Engineer: How does a helical minibinder grip a surface that mixes greasy side chains with exposed backbone polar groups, which need partners once water is displaced? The target is a bacterial nuclear transport factor 2 family protein.

Target: MEADDLAAVTALVHSYAELLDGGDLDGVTQLFARAVWRSGGHELRTQEQVRRSYAGVVLYDGVPRTKHVITNVTVEVATDRATAAARSYFTVLQALPDLPLQPIIAGRYHDRFARDAGGWYFSEREIIVDLTGDLSRHYPAGAG

Starting binder: NKGRRQKAKEFLKKFLKEFYPEHPGVLKLADKLVKDPDFTLEEFFKQAIKQLEDAGKPEAQVLIFTLSFLRQIDRAQERQ

Computed backbone of the complex, before any changes:
Amino acid sequence: MEADDLAAVTALVHSYAELLDGGDLDGVTQLFARAVWRSGGHELRTQEQVRRSYAGVVLYDGVPRTKHVITNVTVEVATDRATAAARSYFTVLQALPDLPLQPIIAGRYHDRFARDAGGWYFSEREIIVDLTGDLSRHYPAGAG
Amino acid sequence: NKGRRQKAKEFLKKFLKEFYPEHPGVLKLADKLVKDPDFTLEEFFKQAIKQLEDAGKPEAQVLIFTLSFLRQIDRAQERQ
């Protein structure tokens, strides 16, 4: 039933934020194991490439001390129920003992999904950066 | 923000040593990034990417993607 498909795809969209904010980088790479990640026309195609891309993220006792807030989620499931697309906004909040709670980056995810006997999975994620704040305590290369 | 840039360069060098230990040319460039105030992060990525591409290493694509993402961040900051 299409309502079950919408729920499953929406859960995948949100699961990235929970895995990353929980410091579960192995879970992140597994979530995108069958996916292409895109930024500005360039892509990552393998789990190892995705894993290496997180080398620039700061962890504090194993967690990034962030909250990825996912909003404005829209999902379209294809008529044959074999593929789907989603779009969403992300806002990343961070707080540390010496950093007040604040947004550090915001943008959009453009996602694609496929389905097999095991269920829905990511086939593509494009990340689009729209707004930035102070990234220096999360992704220092982006601080300037 | 010059202190932030230096901290970012030192952080990047530390992680490259962890994730790219079998690429001594890239590690040399990372050392130069930390030590030479005129060597920029973008120049680091361009030279590291070229070395990895010339060696046929798929890790080049990770740095290409990272540079593209950093350029999006830079463009957003410029608009603000």

Analyst: The binder lays its fourth helix across the target's strands, with its first helix over neighbouring loops and short helices. All structures and outcomes here are computed predictions, not measurements.

Engineer: What about isoleucine in place of Val62 and phenylalanine in place of Gln72? Val62 rests on target Leu44, Gln49, Arg52 and Ser53, while Gln72 hydrogen-bonds to target Ser39 and the backbone of Ile127 and Val129.

Analyst: The pair scores far below the starting design. Ile62 loses target Leu44 and Ser53, and Phe72 lies against Ile128 and Val129 without hydrogen bonds. Stranding those polar groups is a plausible cost, though either substitution could be responsible.

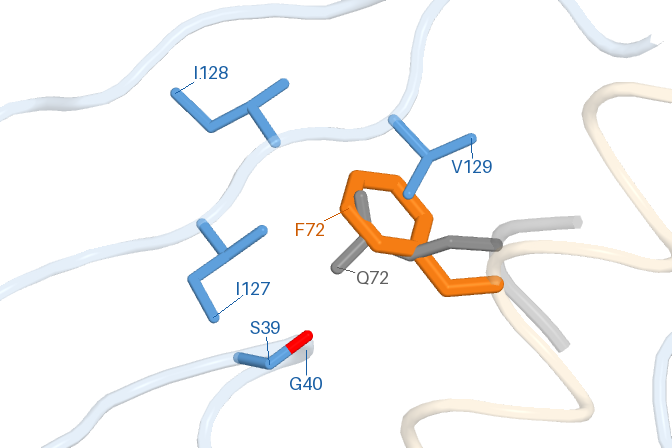
Phenylalanine in place of Gln72 near target Ser39, Ile127 and Val129, with the old side chain gray, the new one orange and target residues blue. Each close-up shows one of several predicted models, with close polar atoms joined by dashes; some don't hold up in repeat predictions, and the text doesn't count them.

Engineer: And tyrosine in place of Phe11, which covers target Gly56, Val57, Val58 and Pro140 from the first helix?

Analyst: It is predicted to be neutral. Tyrosine keeps only Val58 and Pro140, suggesting that the other contacts add little. The starting design remains the current lead.

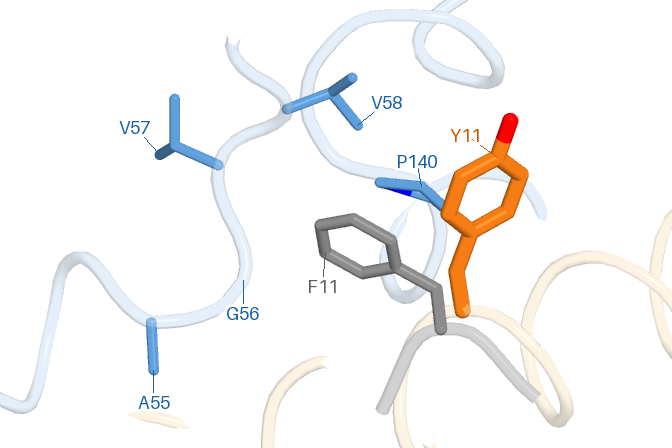
Tyrosine in place of Phe11 near target Val58 and Pro140.

Engineer: Take glutamate in place of Phe15 and tryptophan in place of Glu59. Phe15 touches target Ala55, and Glu59 forms a salt bridge with target Arg52.

Analyst: That variant is inferior by the score. Neither new residue holds a steady target contact, so losing the nonpolar contact, the charge pair or both may explain it.

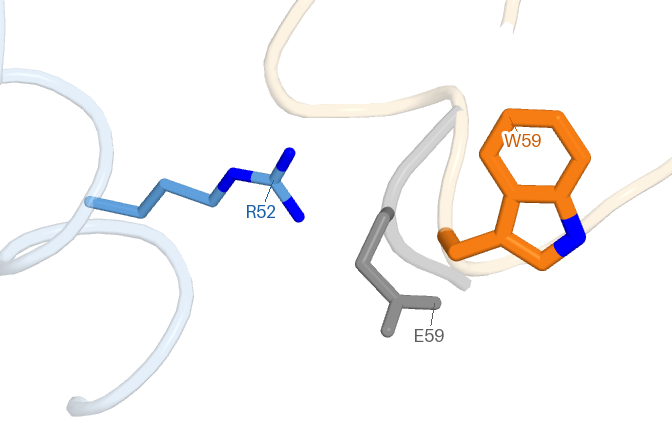
Tryptophan in place of Glu59 near target Arg52.

Engineer: What of tyrosine in place of both Glu59 and Phe65? Besides the Arg52 salt bridge, this involves the ring nestled among target Trp37, Arg38, Ser39, Glu43 and Leu44.

Analyst: It is expected to reduce affinity sharply, and the binder has no reliable predicted placement. A hydroxyl may fit poorly in that niche, but the change at 59 confounds the reading.

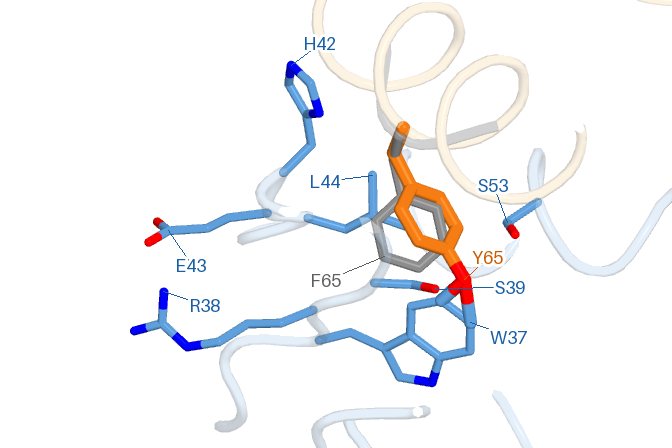
Tyrosine in place of Phe65 near target Trp37, Ser39 and Leu44.

Engineer: Then aspartate in place of Phe65 alone, in that same niche?

Analyst: This is predicted to be strongly deleterious, again with no trustworthy pose. Here the position is isolated. A short carboxylate probably cannot replace the ring's packing and is costly to strip of water.

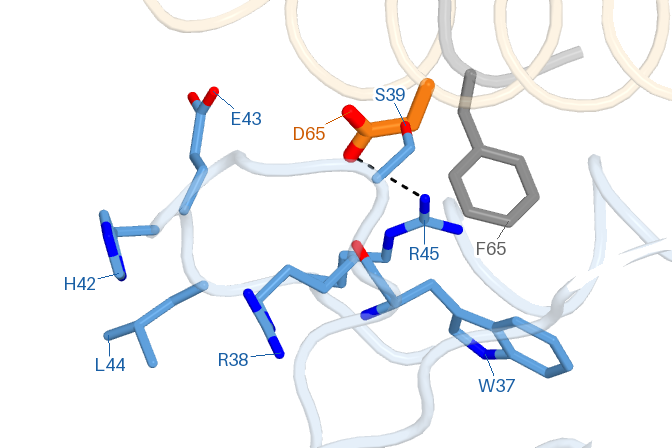
Aspartate in place of Phe65 near target Trp37, Glu43 and Leu44.

Engineer: Consider leucine in place of Ala8 and alanine in place of Ser68. Ala8 touches target Pro140, while Ser68 meets target His42 and hydrogen-bonds to the Ser39 backbone.

Analyst: The variant is superior by the score and becomes the current lead. Leu8 reaches target Ala143 and Gly144, and Ala68 sits against Gly40 and His42. Binder Phe15 gains target Gly56 and Ala141, although binder Arg4 loses its salt bridge to Asp134. Leucine's longer reach may help, but the substitutions come together.

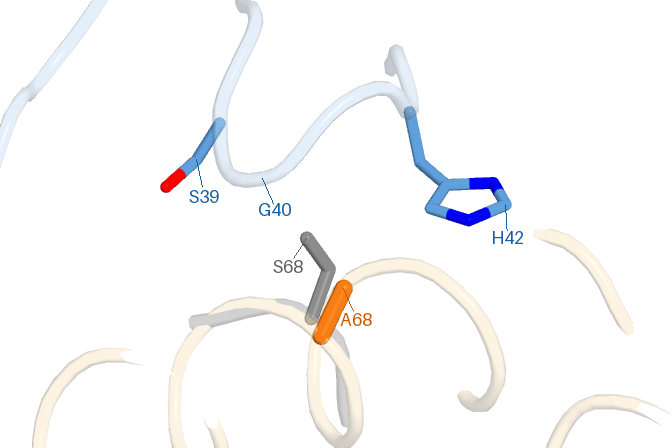
Alanine in place of Ser68 near target Ser39, Gly40 and His42.

Engineer: How does glutamine in place of Thr66 fare? The threonine only grazes target Tyr139.

Analyst: It scores level with the current lead. Gln66 hydrogen-bonds to the backbone of target Ser53, but binder Leu8 and Leu70 lose contacts, perhaps cancelling any gain.

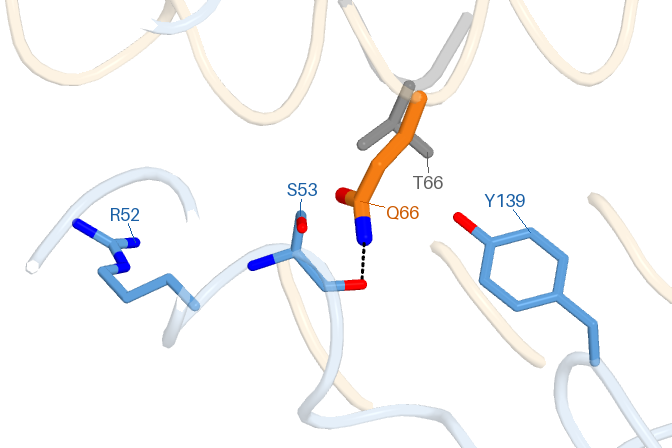
Glutamine in place of Thr66 near target Ser53 and Tyr139.

Engineer: Suppose tyrosine goes in place of both Phe15, which lies on target Gly56 and Ala141, and Phe69, which lies on target Ile127, Val129 and Tyr139.

Analyst: That is predicted to be deleterious. Tyr15 shifts to target Ala55 and Gly56, and Tyr69 retains only Val129. The hydroxyls may disturb nonpolar packing at either site.

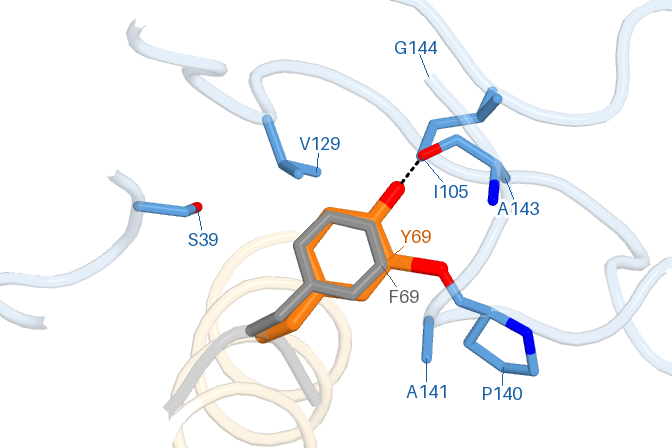
Tyrosine in place of Phe69 near target Ser39, Ile105 and Val129.

Engineer: What about serine in place of Ala68, now against target Gly40 and His42?

Analyst: The reversal is predicted to be neutral, so alanine stays. Serine hydrogen-bonds to target His42 and the backbone of Ser39 and Gly40, perhaps just repaying the loss of its water. This hints that Leu8 supplies the earlier gain.

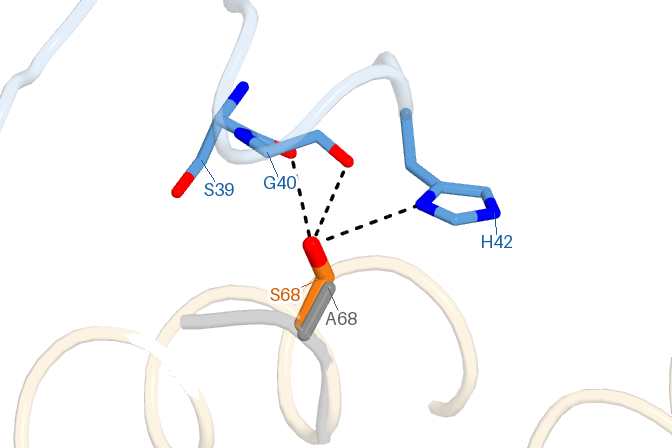
Serine in place of Ala68 near target Ser39, Gly40 and His42.

Engineer: And lysine in place of Leu8 with threonine in place of Phe69? Leu8 touches target Ala143 and Gly144, and Phe69 covers the Ile127, Val129 and Tyr139 patch.

Analyst: Expected affinity is about unchanged, and the current lead stands. Lys8 lies along target Pro140 and hydrogen-bonds to the backbone of Ala141 and Ala143, while Thr69 bonds to Ser39. Binder Arg4 regains its salt bridge. These polar contacts may offset the missing ring.

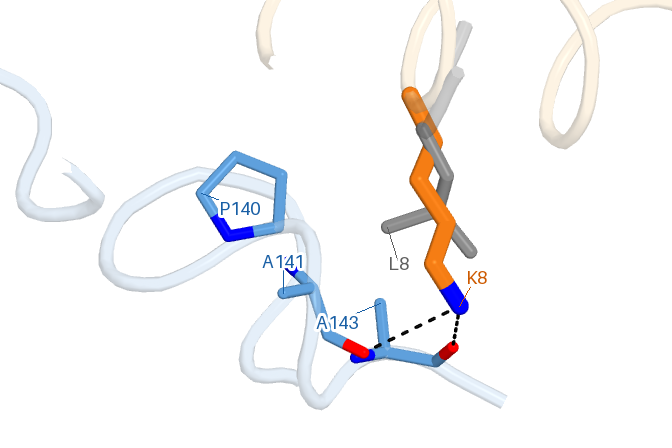
Lysine in place of Leu8 near target Pro140, Ala141 and Ala143, with the old binder laid onto the new pose.

Engineer: Does methionine in place of Ile64, which leans on target His42, matter?

Analyst: It scores on a par with the current lead. Methionine keeps the histidine contact, so either nonpolar side chain seems to serve.

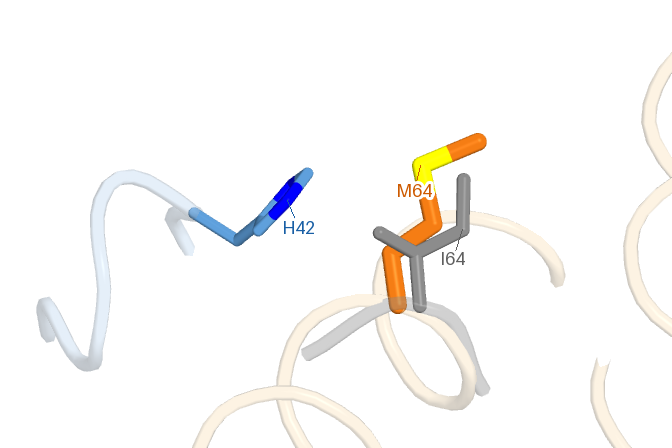
Methionine in place of Ile64 near target His42.

Engineer: Take leucine in place of Phe19 with aspartate in place of Phe65. Phe19 covers target Ala55 and Gly56, and its backbone bonds to Arg52. Phe65 fills the niche by target Trp37 and Leu44.

Analyst: This is far inferior by the score, with no dependable pose. Aspartate alone does as much to the starting design, so little can be inferred about leucine.

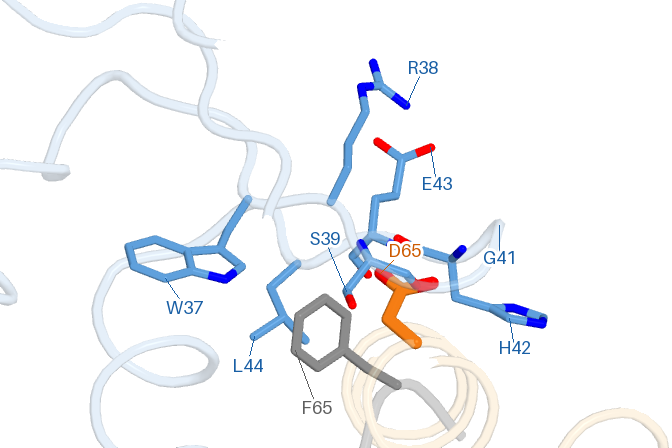
Aspartate in place of Phe65 near target Trp37, His42 and Leu44, with the variant laid onto the earlier design's pose.

Engineer: What of serine in place of Phe69, on the target's Val129 patch, and tyrosine in place of Gln77? The glutamine touches target Thr132 and Gly144 and bonds to the Gly142 backbone.

Analyst: The pair is expected to reduce affinity. Ser69 merely brushes target Ser39, and Tyr77 keeps only Thr132. Binder Arg79 also loses its bond to the target's Asp130 backbone. Unlike the threonine variant, this one seems to get no polar compensation.

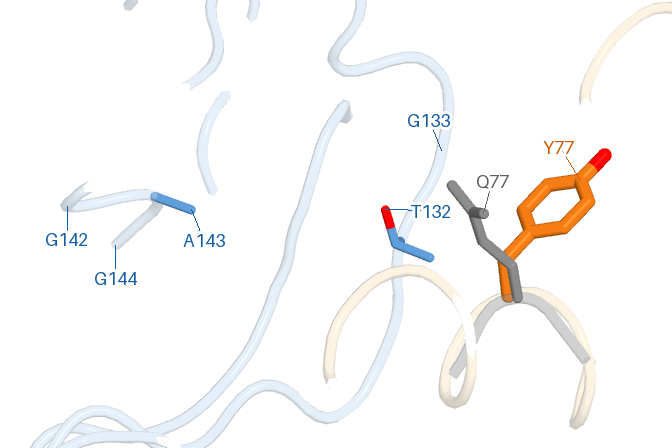
Tyrosine in place of Gln77 near target Thr132, Gly142 and Gly144.

Engineer: Consider lysine in place of Phe19, over target Ala55 and Gly56, and methionine in place of Ile73, which nestles among target Ile105, Val129, Thr132, Leu135 and Gly142.

Analyst: It scores below the current lead. Lys19 keeps only the backbone bond to target Arg52, and Met73 loses Ile105 and Gly142. Thinner packing at either position is the likely cost.

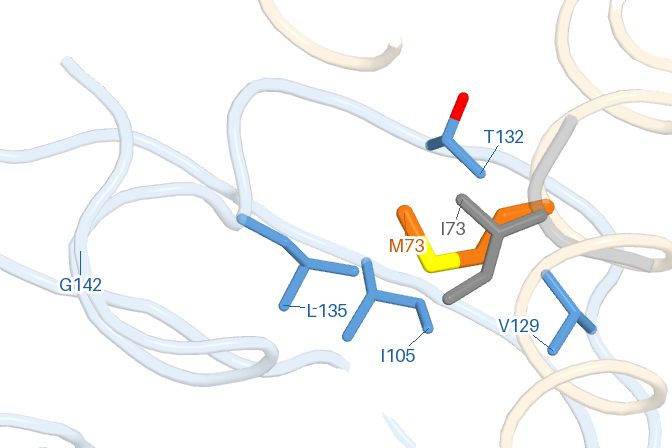
Methionine in place of Ile73 near target Ile105, Val129 and Leu135.

Engineer: How about tyrosine in place of Phe11 and alanine in place of Phe19? Phe11 now only skims target Ser136, Pro140 and Ala143, while Phe19 still covers Ala55 and Gly56.

Analyst: The combination is predicted to be deleterious. Tyr11 meets target Val58 and Pro140, and Ala19 keeps its backbone bond but no packing. Since Tyr11 is neutral in the starting design, suspicion falls on the lost ring at 19.

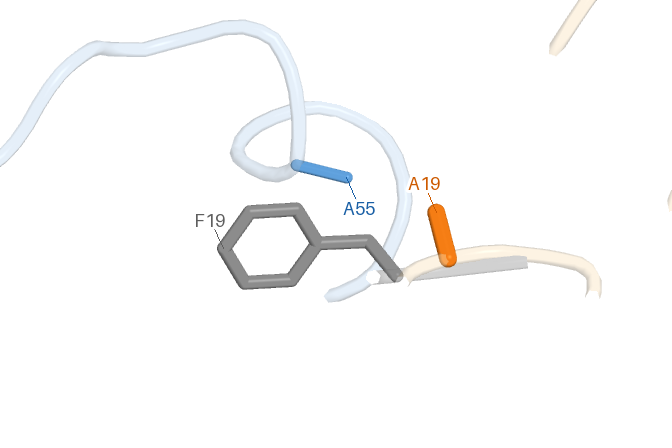
Alanine in place of Phe19 near target Ala55, with the old binder laid onto the new pose.

Engineer: And asparagine in place of Phe11, with its glancing contacts near target Pro140?

Analyst: That is expected to enhance affinity, and it becomes the current lead. Asn11 hydrogen-bonds to the backbone of target Ala143, while binder Lys7 gains Gly144 and Ile73 gains Tyr139. A small amide probably suits this exposed backbone better than a loosely seated ring.

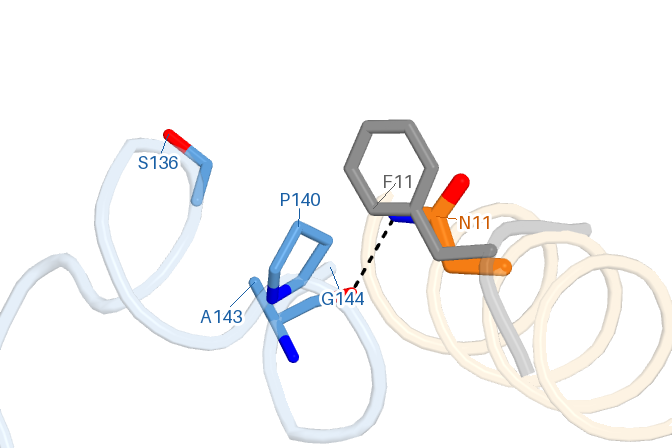
Asparagine in place of Phe11 near target Pro140, Ala143 and Gly144.

Engineer: What about isoleucine in place of Leu12, which hardly reaches target Ala141, with serine in place of Ala68, beside target Gly40 and His42?

Analyst: The variant scores above the current lead, and both substitutions are kept. Ile12 still hardly reaches the target, while Ser68 bonds to the target's Ser39 backbone. Binder Phe69 gains a backbone bond to Ser39, and binder Gln61 meets target Gln49. Serine alone is neutral in the earlier setting, so a subtle reseating is possible, but the contacts do not settle the cause.

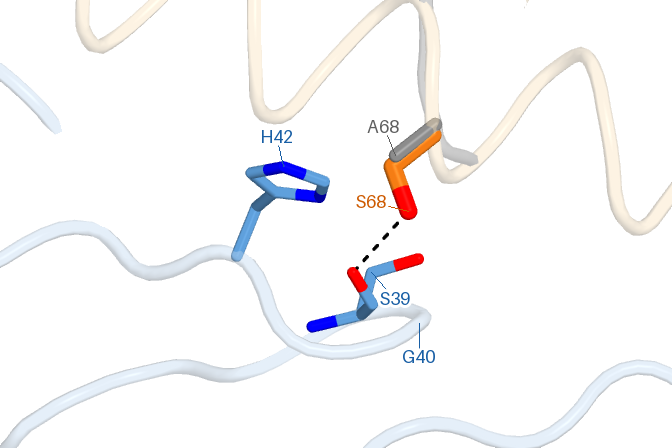
Serine in place of Ala68 near target Ser39, Gly40 and His42.

Engineer: Which design is best overall?

Analyst: That last one, which scores far above the start and has a confidently predicted interface. It carries Leu8, Asn11 and Ile12, with the original Ser68 restored.

Final binder: NKGRRQKLKENIKKFLKEFYPEHPGVLKLADKLVKDPDFTLEEFFKQAIKQLEDAGKPEAQVLIFTLSFLRQIDRAQERQ

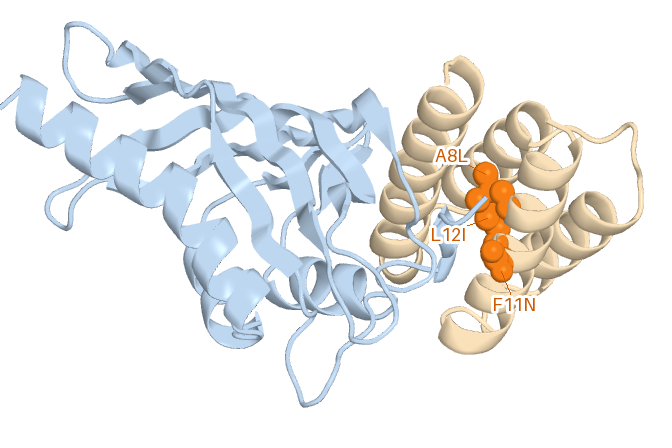
The whole final complex, with the target pale blue, the binder pale orange and side chains that differ from the start as orange spheres.

Engineer: So what does this target want from a binder?

Analyst: The predictions most clearly favor phenylalanine at binder position 65, against target Trp37 and Leu44. With less certainty, since the evidence comes from paired substitutions, they favor Val62 and Ile73 for compact packing, Phe15 and Phe19 near target Gly56, and Gln72 and Gln77 for bonding to target backbone.

Near target Ala143, they favor a small amide at binder position 11 and probably a longer side chain at 8. Position 64 accepts isoleucine or methionine, and 68 alanine or serine. Phe69 covers a nonpolar patch, though threonine is tolerated alongside Lys8.

They argue against aspartate at 65, and caution against stripping the rings from 15 and 19 or trading hydrogen-bonding glutamines for aromatics. An added hydrogen bond does not by itself guarantee a predicted gain.